# Substitutions in a minibinder against a bacterial TfoX N-terminal domain-containing protein

The binder covered a surface of a bacterial TfoX N-terminal domain-containing protein built mostly from strands and loops. Methionine, isoleucine and aromatic side chains offered nonpolar packing there, while lysines, arginines and glutamates offered charged partners.

Target sequence: MDEALTPEARYAALAAQFVARGTASLSEKKGFGSTALLTDGRIFAMLTRGRLVVKLPRPRVAELVEAGWGVPFDANKGRPMKEWLTVDPAREADWTALAEEAQRFVAASRPEK

The starting design was a helical minibinder of 67 residues that met this surface with its first and third helices.

Starting sequence: SYSLRELVQIADRKIKYLLKKYPNISEDSLKRLAISFMRNVLRESGQLPLFGVIRDLIANTVEDIKN

The two are predicted to dock like this:
Amino acid sequence: MDEALTPEARYAALAAQFVARGTASLSEKKGFGSTALLTDGRIFAMLTRGRLVVKLPRPRVAELVEAGWGVPFDANKGRPMKEWLTVDPAREADWTALAEEAQRFVAASRPEK
Amino acid sequence: SYSLRELVQIADRKIKYLLKKYPNISEDSLKRLAISFMRNVLRESGQLPLFGVIRDLIANTVEDIKN
């Protein structure tokens, strides 16, 4: 019965939730990076090639990869990033929780000078 | 505006340049200079929201080179 939302539509709904809370803003630019969700001007989530990508501590990314929740974000053909998780498509129900965790992590991190 | 692939290539080129120009550069100095350069690239291209991704990319890259 359920026609699954496209990843783009699912992400838009998630982004709207975060923006409505008043603690996040969505990038207004077009092209790559247009999906960036920011807290205090710092990116904590984006949609890339139909998958949610979130910034988390290195040990947490490793833990989630081990548990089958995703893979390290690959910035460019064999450039896996240790602090960024590409969420497995099977985990679409967990996007909000993961993005909330990412937002908390980035918000708690030392601001850039 | 740059694709992610193009940004990675620009960052890699700058890192290689700095290593040639400053053969004894410390890991911390290499990161700082490359990150500062890429912040300007992103500012000029209107892509500053991507700064955190590119900063982490550079840190990962420099760490791998120096270790």

All structures described here were computed, and the binding outcomes are predictions drawn from those models, not measurements.

1. The first candidate changed Leu57 to Tyr in the binder's third helix, where leucine rested against target Met81. Compared with the starting design, the computed outcome was strongly negative for binding. The model could not place the variant reliably, so there were no new contacts to inspect. The larger ring may have been hard to accommodate in this sequence.

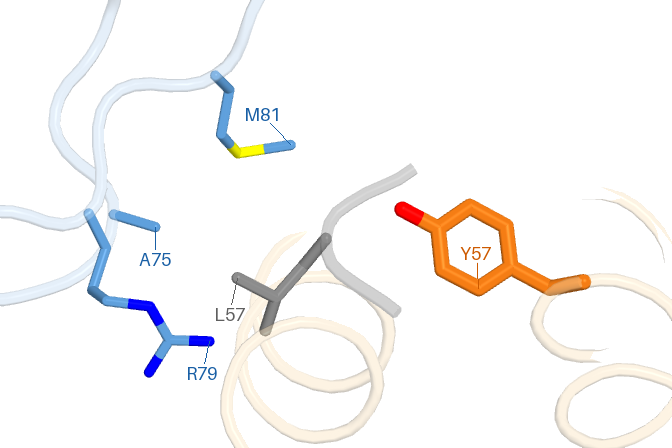
Leu57 to Tyr, overlaid on the earlier pose near target Ala75, Arg79 and Met81, with the old side chain gray, the new one orange and target residues blue. Only one of the repeated predictions is pictured each time, with dashes for its possible hydrogen bonds; the text counts only contacts that most of the models share.

2. Asp12, in the binder's first helix, formed a salt bridge with target Arg79. With Asp12 to Trp installed, the design was predicted to be a far superior binder, and the substitution was carried forward. Tryptophan only grazed Arg79, while binder Leu7 gained contact with target Phe32 and binder Thr61 lost its hydrogen bond to Arg79. These small changes did not readily explain so large a gain.

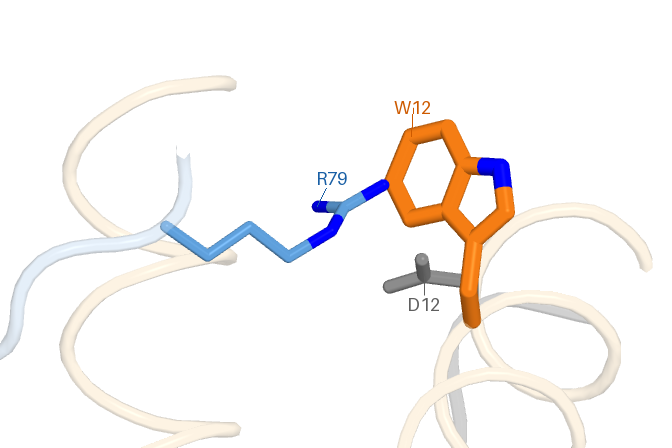
Asp12 to Trp, beside target Arg79.

3. Leu57 to Tyr was next tried on the Trp12 design, again replacing the leucine that lay against target Met81. The predicted verdict was that it severely destabilized binding. No dependable pose emerged, suggesting that Trp12 alone did not help the interface accept the ring.

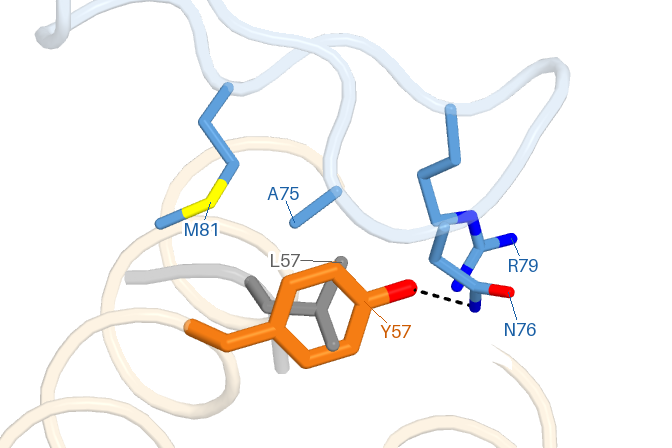
Leu57 to Tyr, with target Ala75, Asn76, Arg79 and Met81.

4. This candidate combined Arg39 to Gln in the second helix with Leu57 to Met and Glu63 to Thr in the third. On the target, Arg39 had brushed Lys113, Leu57 had touched Met81 and Glu63 had paired with Arg58. In the model, the variant looked like a much worse binder than the best design so far. Methionine kept Met81 and added target Asn76, but neither Gln39 nor Thr63 held a partner. The missing salt bridge may have contributed, although the three effects could not be separated.

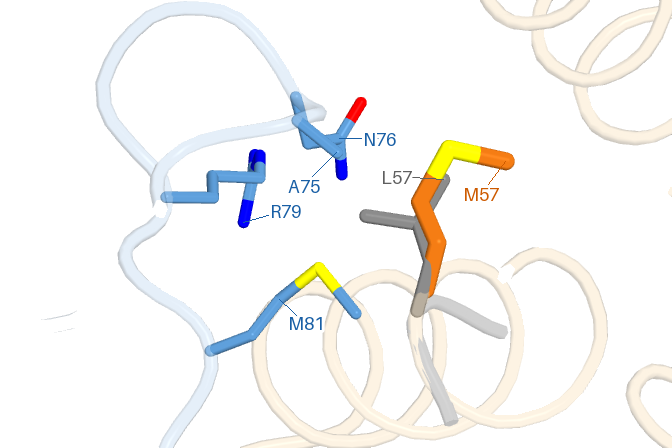
Leu57 to Met, with target Ala75, Asn76, Arg79 and Met81.

5. Leu4, in the binder's first helix, nestled against target Phe32, Phe73 and Ala75. Introducing Leu4 to Met brought a steep decline in predicted binding and left the binder's placement uncertain. Both residues are nonpolar, so branched leucine probably fitted this aromatic patch better than the longer, more flexible methionine.

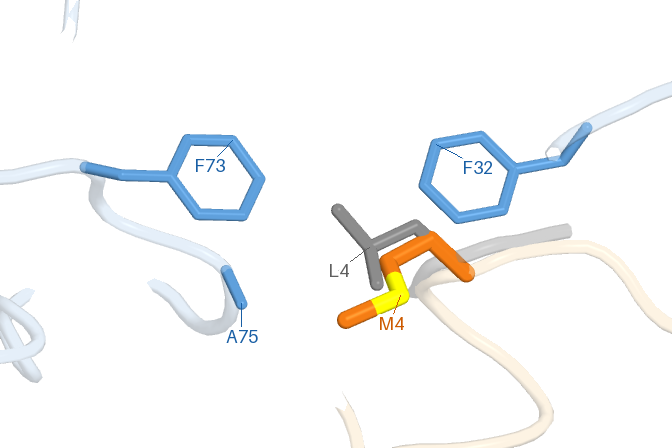
Leu4 to Met, among target Phe32, Phe73 and Ala75.

6. Lys14 to Arg altered a first-helix position with no lasting target contact. The variant was expected to associate far less readily than the best design so far. Arginine found no partner either. Elsewhere, binder Arg55 lost its salt bridge to target Glu112 and binder Asp64 gained one to target Arg79, but nothing at position 14 itself explained the result.

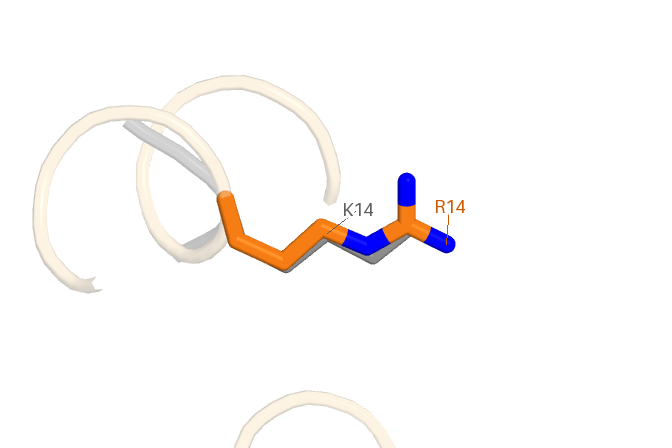
Lys14 to Arg, with no target residue near enough to draw.

7. Glu63 to Asp shortened the binder side chain that paired with target Arg58. Against the best design so far, the computed effect on binding was negative. Aspartate kept the charge but made no stable contact, probably because it fell one carbon short of the reach this salt bridge needed.

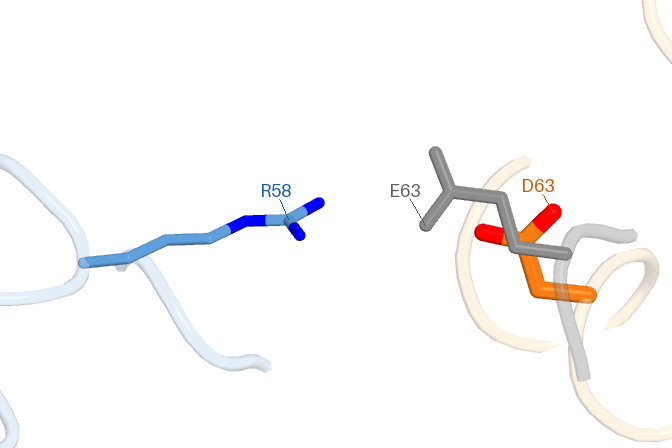
Glu63 to Asp, with target Arg58.

8. Phe51, in the binder's third helix, leaned on target Glu112. With Phe51 to Lys in place, the design was predicted to be a far inferior binder, and no trustworthy pose was found. Lysine might seem a natural partner for glutamate, but it gave up the ring's packing surface and may have been repelled by target Arg42 and Lys113.

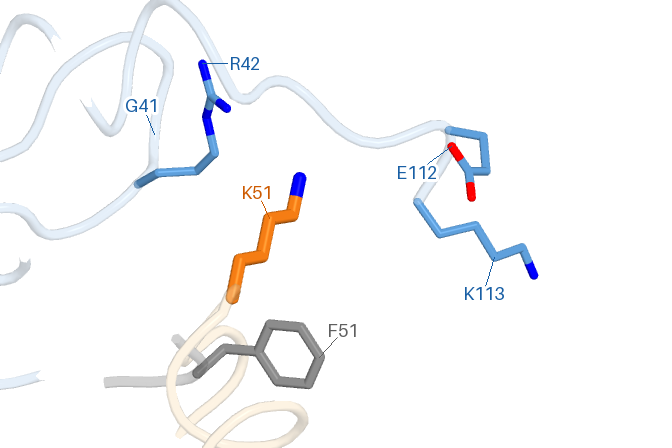
Phe51 to Lys, with target Gly41, Arg42, Glu112 and Lys113.

9. Three first-helix substitutions came together: Arg5 to Thr, Val8 to Pro and Trp12 to Glu. Arg5 had no consistent partner, Val8 lay against target Ala75 and Asn76, and Trp12 grazed target Arg79. The set was computed to be strongly destabilizing for binding. Thr5 made only glancing contacts, Pro8 kept valine's partners, and Glu12 gained a hydrogen bond to Asn76 and a salt bridge to Arg79. Proline's tendency to disrupt helices may have outweighed those gains, though it was not tested alone.

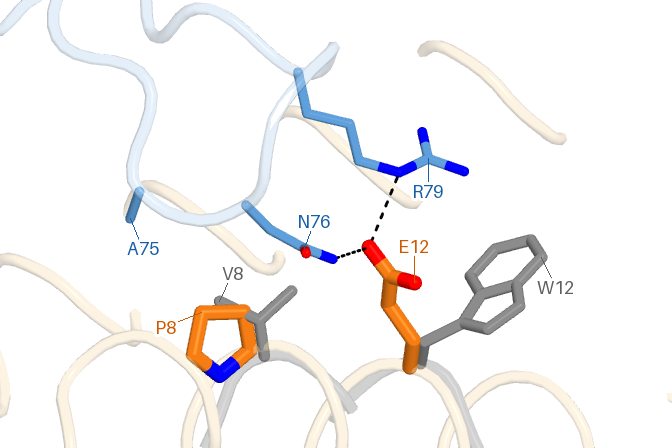
Val8 to Pro and Trp12 to Glu, with target Ala75, Asn76 and Arg79.

10. Arg39 to Glu reversed the charge of a second-helix residue that lightly touched target Lys113. The modeled variant looked like a much poorer binder than the best design so far. Glu39 did not pair with the lysine, and binder Phe51 and Arg55 lost their packing against target Glu112. The damage may therefore have been indirect.

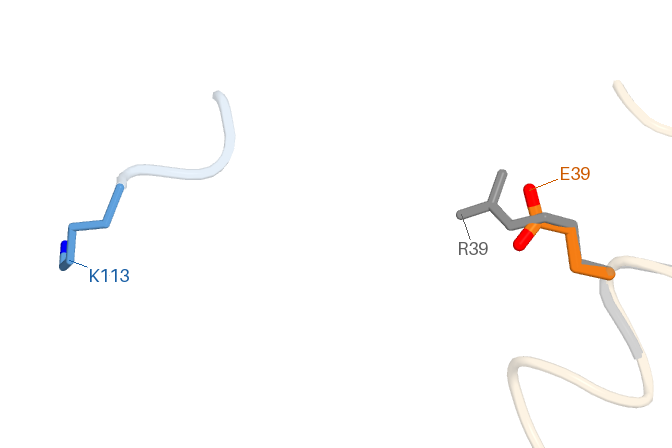
Arg39 to Glu, with target Lys113.

11. Glu63 to Ala removed the binder carboxylate that bridged to target Arg58. The result was a sharp fall in predicted binding. Alanine held no target contact, and binder Asn60 lost its hydrogen bond to the backbone of target Lys82. Together with the aspartate and threonine variants, this suggested that position 63 needed both charge and length.

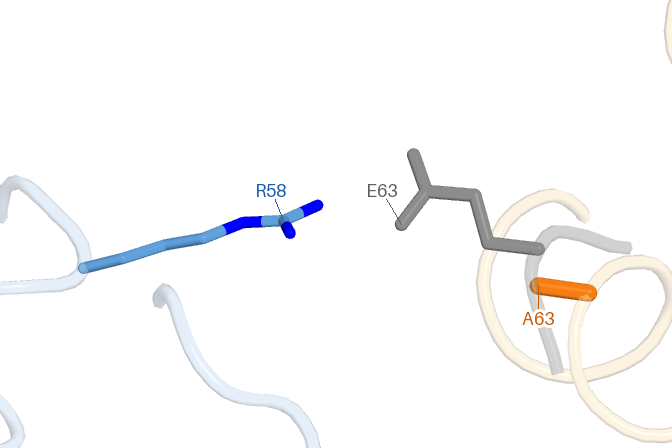
Glu63 to Ala, with target Arg58.

12. Leu57 to Glu put a charge where the binder's leucine met target Met81. With it installed, the design was expected to bind far more weakly, and the complex could not be modeled with confidence. A carboxylate is costly to strip of water, and a methionine neighbor would probably offer little in return.

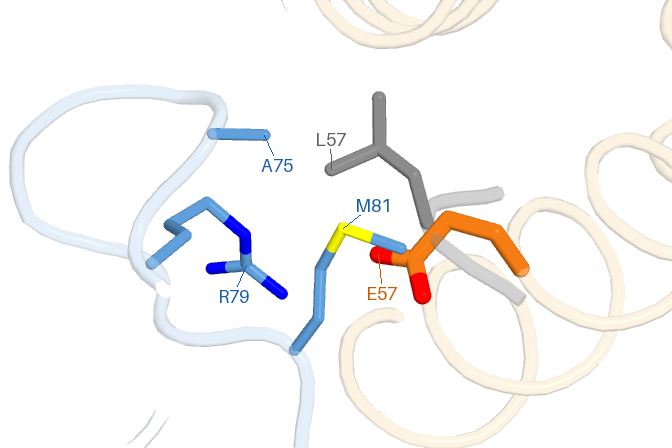
Leu57 to Glu, with target Ala75, Arg79 and Met81.

13. This candidate joined Lys14 to Arg, Leu57 to Tyr and Asn60 to Asp. Lys14 had no regular partner, Leu57 touched target Met81, and Asn60, in the third helix, hydrogen-bonded to target Glu83 and the Lys82 backbone. The combination was predicted to stabilize binding, and all three substitutions were carried forward. Arg14 still lacked a partner, while Tyr57 spread across target Asn76, Arg79 and Met81. Asp60 kept the backbone bond, packed against Lys82 and added a salt bridge to target Arg58. Since the other two substitutions had each fared badly alone, Asp60 plausibly made the difference, but it was never tested separately.

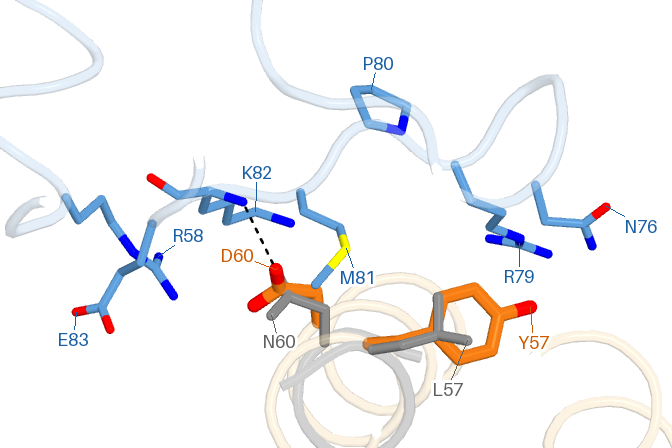
Asn60 to Asp and Leu57 to Tyr, with target residues including Arg58, Asn76, Arg79, Met81 and Lys82.

14. Leu50 to Tyr, Phe51 to Met and Val53 to Leu reshaped a stretch of the third helix. On the target, Leu50 had touched Phe32, Phe51 had touched Glu112, and Val53 had sat against Met46 and Trp84. The variant was predicted to associate much less readily than the best design so far and had no well-defined pose. Extra bulk at positions 50 and 53 may have crowded the nonpolar patch, though no single substitution could be blamed.

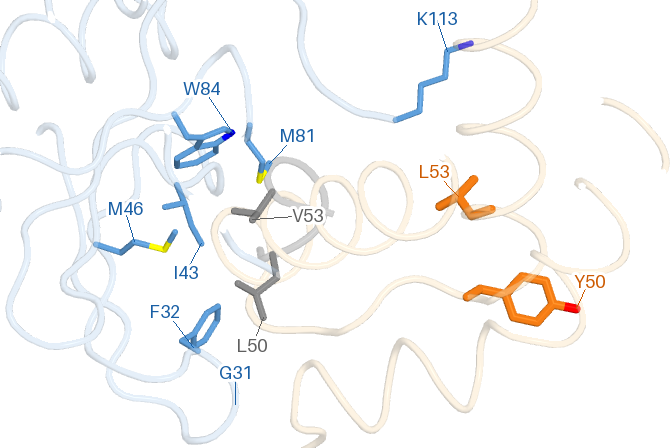
Leu50 to Tyr and Val53 to Leu, overlaid on the earlier pose near target Phe32, Ile43, Met46, Met81 and Trp84.

15. Trp12 to Asp, Leu33 to Glu and Pro49 to Val changed one residue in each helix. Trp12 by now rested on target Arg79, Leu33 had no persistent contact, and Pro49 skimmed target Leu38 and Ile43. The computed outcome was strongly negative relative to the best design so far. The binder shifted, with Glu33 bridging to Arg79, Asp12 and Val49 holding no partners, and binder Leu4 and Val8 losing packing. The new glutamate may have drawn the binder into a poorer position.

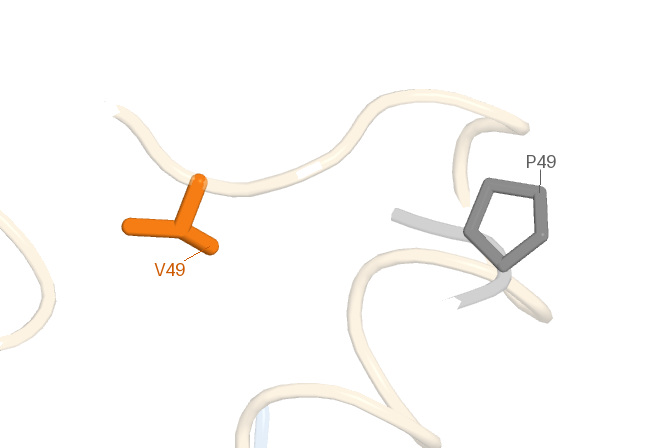
Pro49 to Val, with the old binder overlaid on the new pose and no target residue near enough to draw.

16. Val8, in the binder's first helix, contacted target Ala75 and Asn76. With Val8 to Ala installed, the design was predicted to be a superior binder, and the substitution was kept. Alanine retained both partners, while binder Leu4, Pro49 and Val53 gained contacts with target Met46, Ser27 and Ile43, respectively. A small residue that favors helices, unlike proline, may have let the binder settle closer.

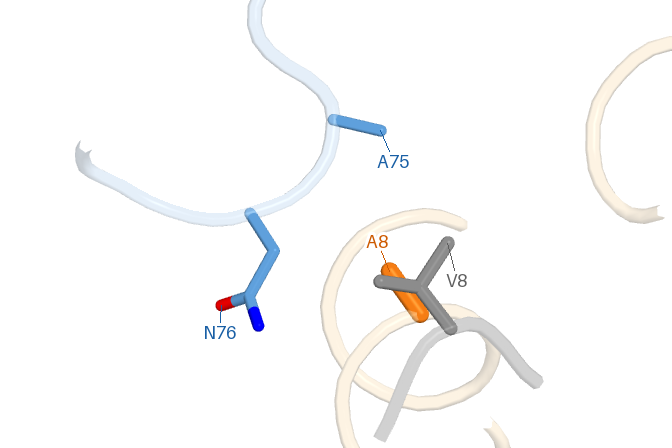
Val8 to Ala, with target Ala75 and Asn76.

17. Arg5 to Lys, Trp12 to Asp and Pro49 to Val were tried together. Binder Arg5 lay near the similarly charged target Arg49, Trp12 rested on target Arg79, and binder Pro49 touched target Ser27 and Leu38. The predicted verdict was neutral for binding, and the set was not kept. Lys5 brushed target Ala75 and Asn76, Asp12 hydrogen-bonded to Asn76, and Val49 added target Gly33 and Ala36 to proline's partners. Gains and losses may have canceled. That Asp12 and Val49 were tolerated here cast further suspicion on Glu33 in candidate 15.

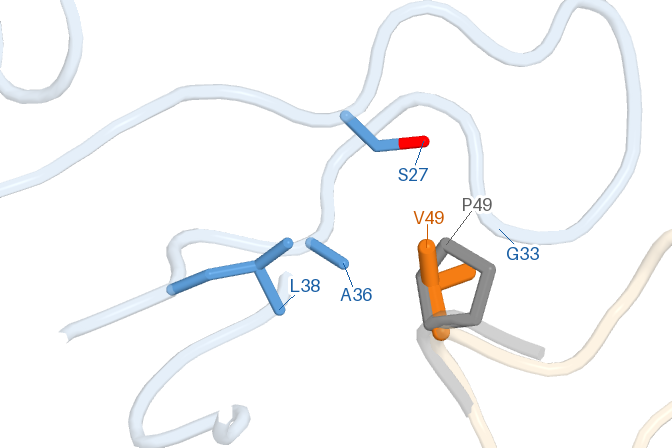
Pro49 to Val, with target Ser27, Gly33, Ala36 and Leu38.

18. Arg5 to Lys was then made alone, replacing the binder arginine near target Arg49. In the model, it looked like neither a better nor a worse binder than the best design so far, which stayed unchanged. Lysine avoided the close approach of like charges but only skimmed target Ala75 and Asn76, suggesting that the choice between these two residues mattered little.

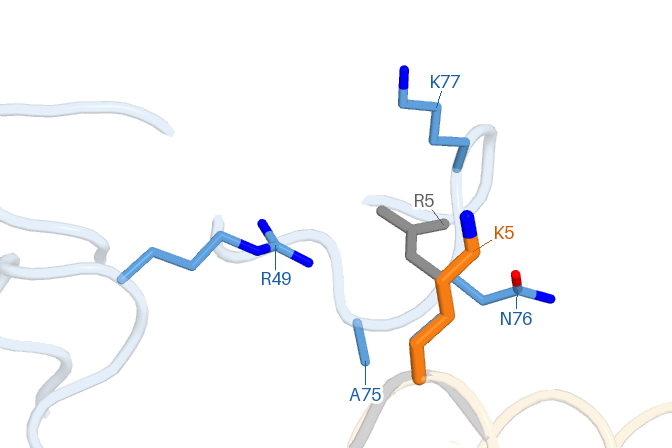
Arg5 to Lys, with target Arg49, Ala75, Asn76 and Lys77.

The best design overall was candidate 16, carrying Val8 to Ala, Asp12 to Trp, Lys14 to Arg, Leu57 to Tyr and Asn60 to Asp. It was predicted to bind far better than the starting design, with a confidently modeled interface.

Final sequence: SYSLRELAQIAWRRIKYLLKKYPNISEDSLKRLAISFMRNVLRESGQLPLFGVIRDYIADTVEDIKN

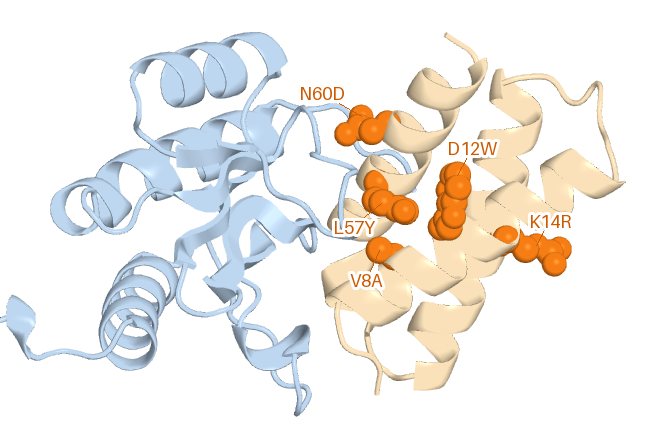
The whole final complex, with the target pale blue, the binder pale orange and side chains that differ from the start as orange spheres.

The predictions favored a binder with closely fitted nonpolar residues: Leu4 against target Met46 and Phe73, Leu50 against target Phe32, and Val53 against target Ile43, Met46 and Trp84. Along the target loop from Ala75 to Met81, they favored a small alanine at binder position 8 and tryptophan at 12, although aspartate at 12 was tolerated in one combination. Tyrosine at 57 was favored only in the company of Asp60 and Arg14.

Around this packing, the preferred design matched the target's charges from its third helix. Binder Asp56 paired with target Lys55, Asp60 and the longer Glu63 with target Arg58, Asp64 with target Arg79 and Lys82, and Arg55 with target Glu112.

The predictions disfavored shortening binder Glu63, or placing methionine at 4, lysine at 51, or glutamate at 39 or 57. Proline at 8, glutamate at 33 and added bulk at 50 and 53 also looked risky, though they were seen only in combinations. A new salt bridge did not by itself ensure better predicted binding, and substitutions that fared poorly alone could still belong to a favored set.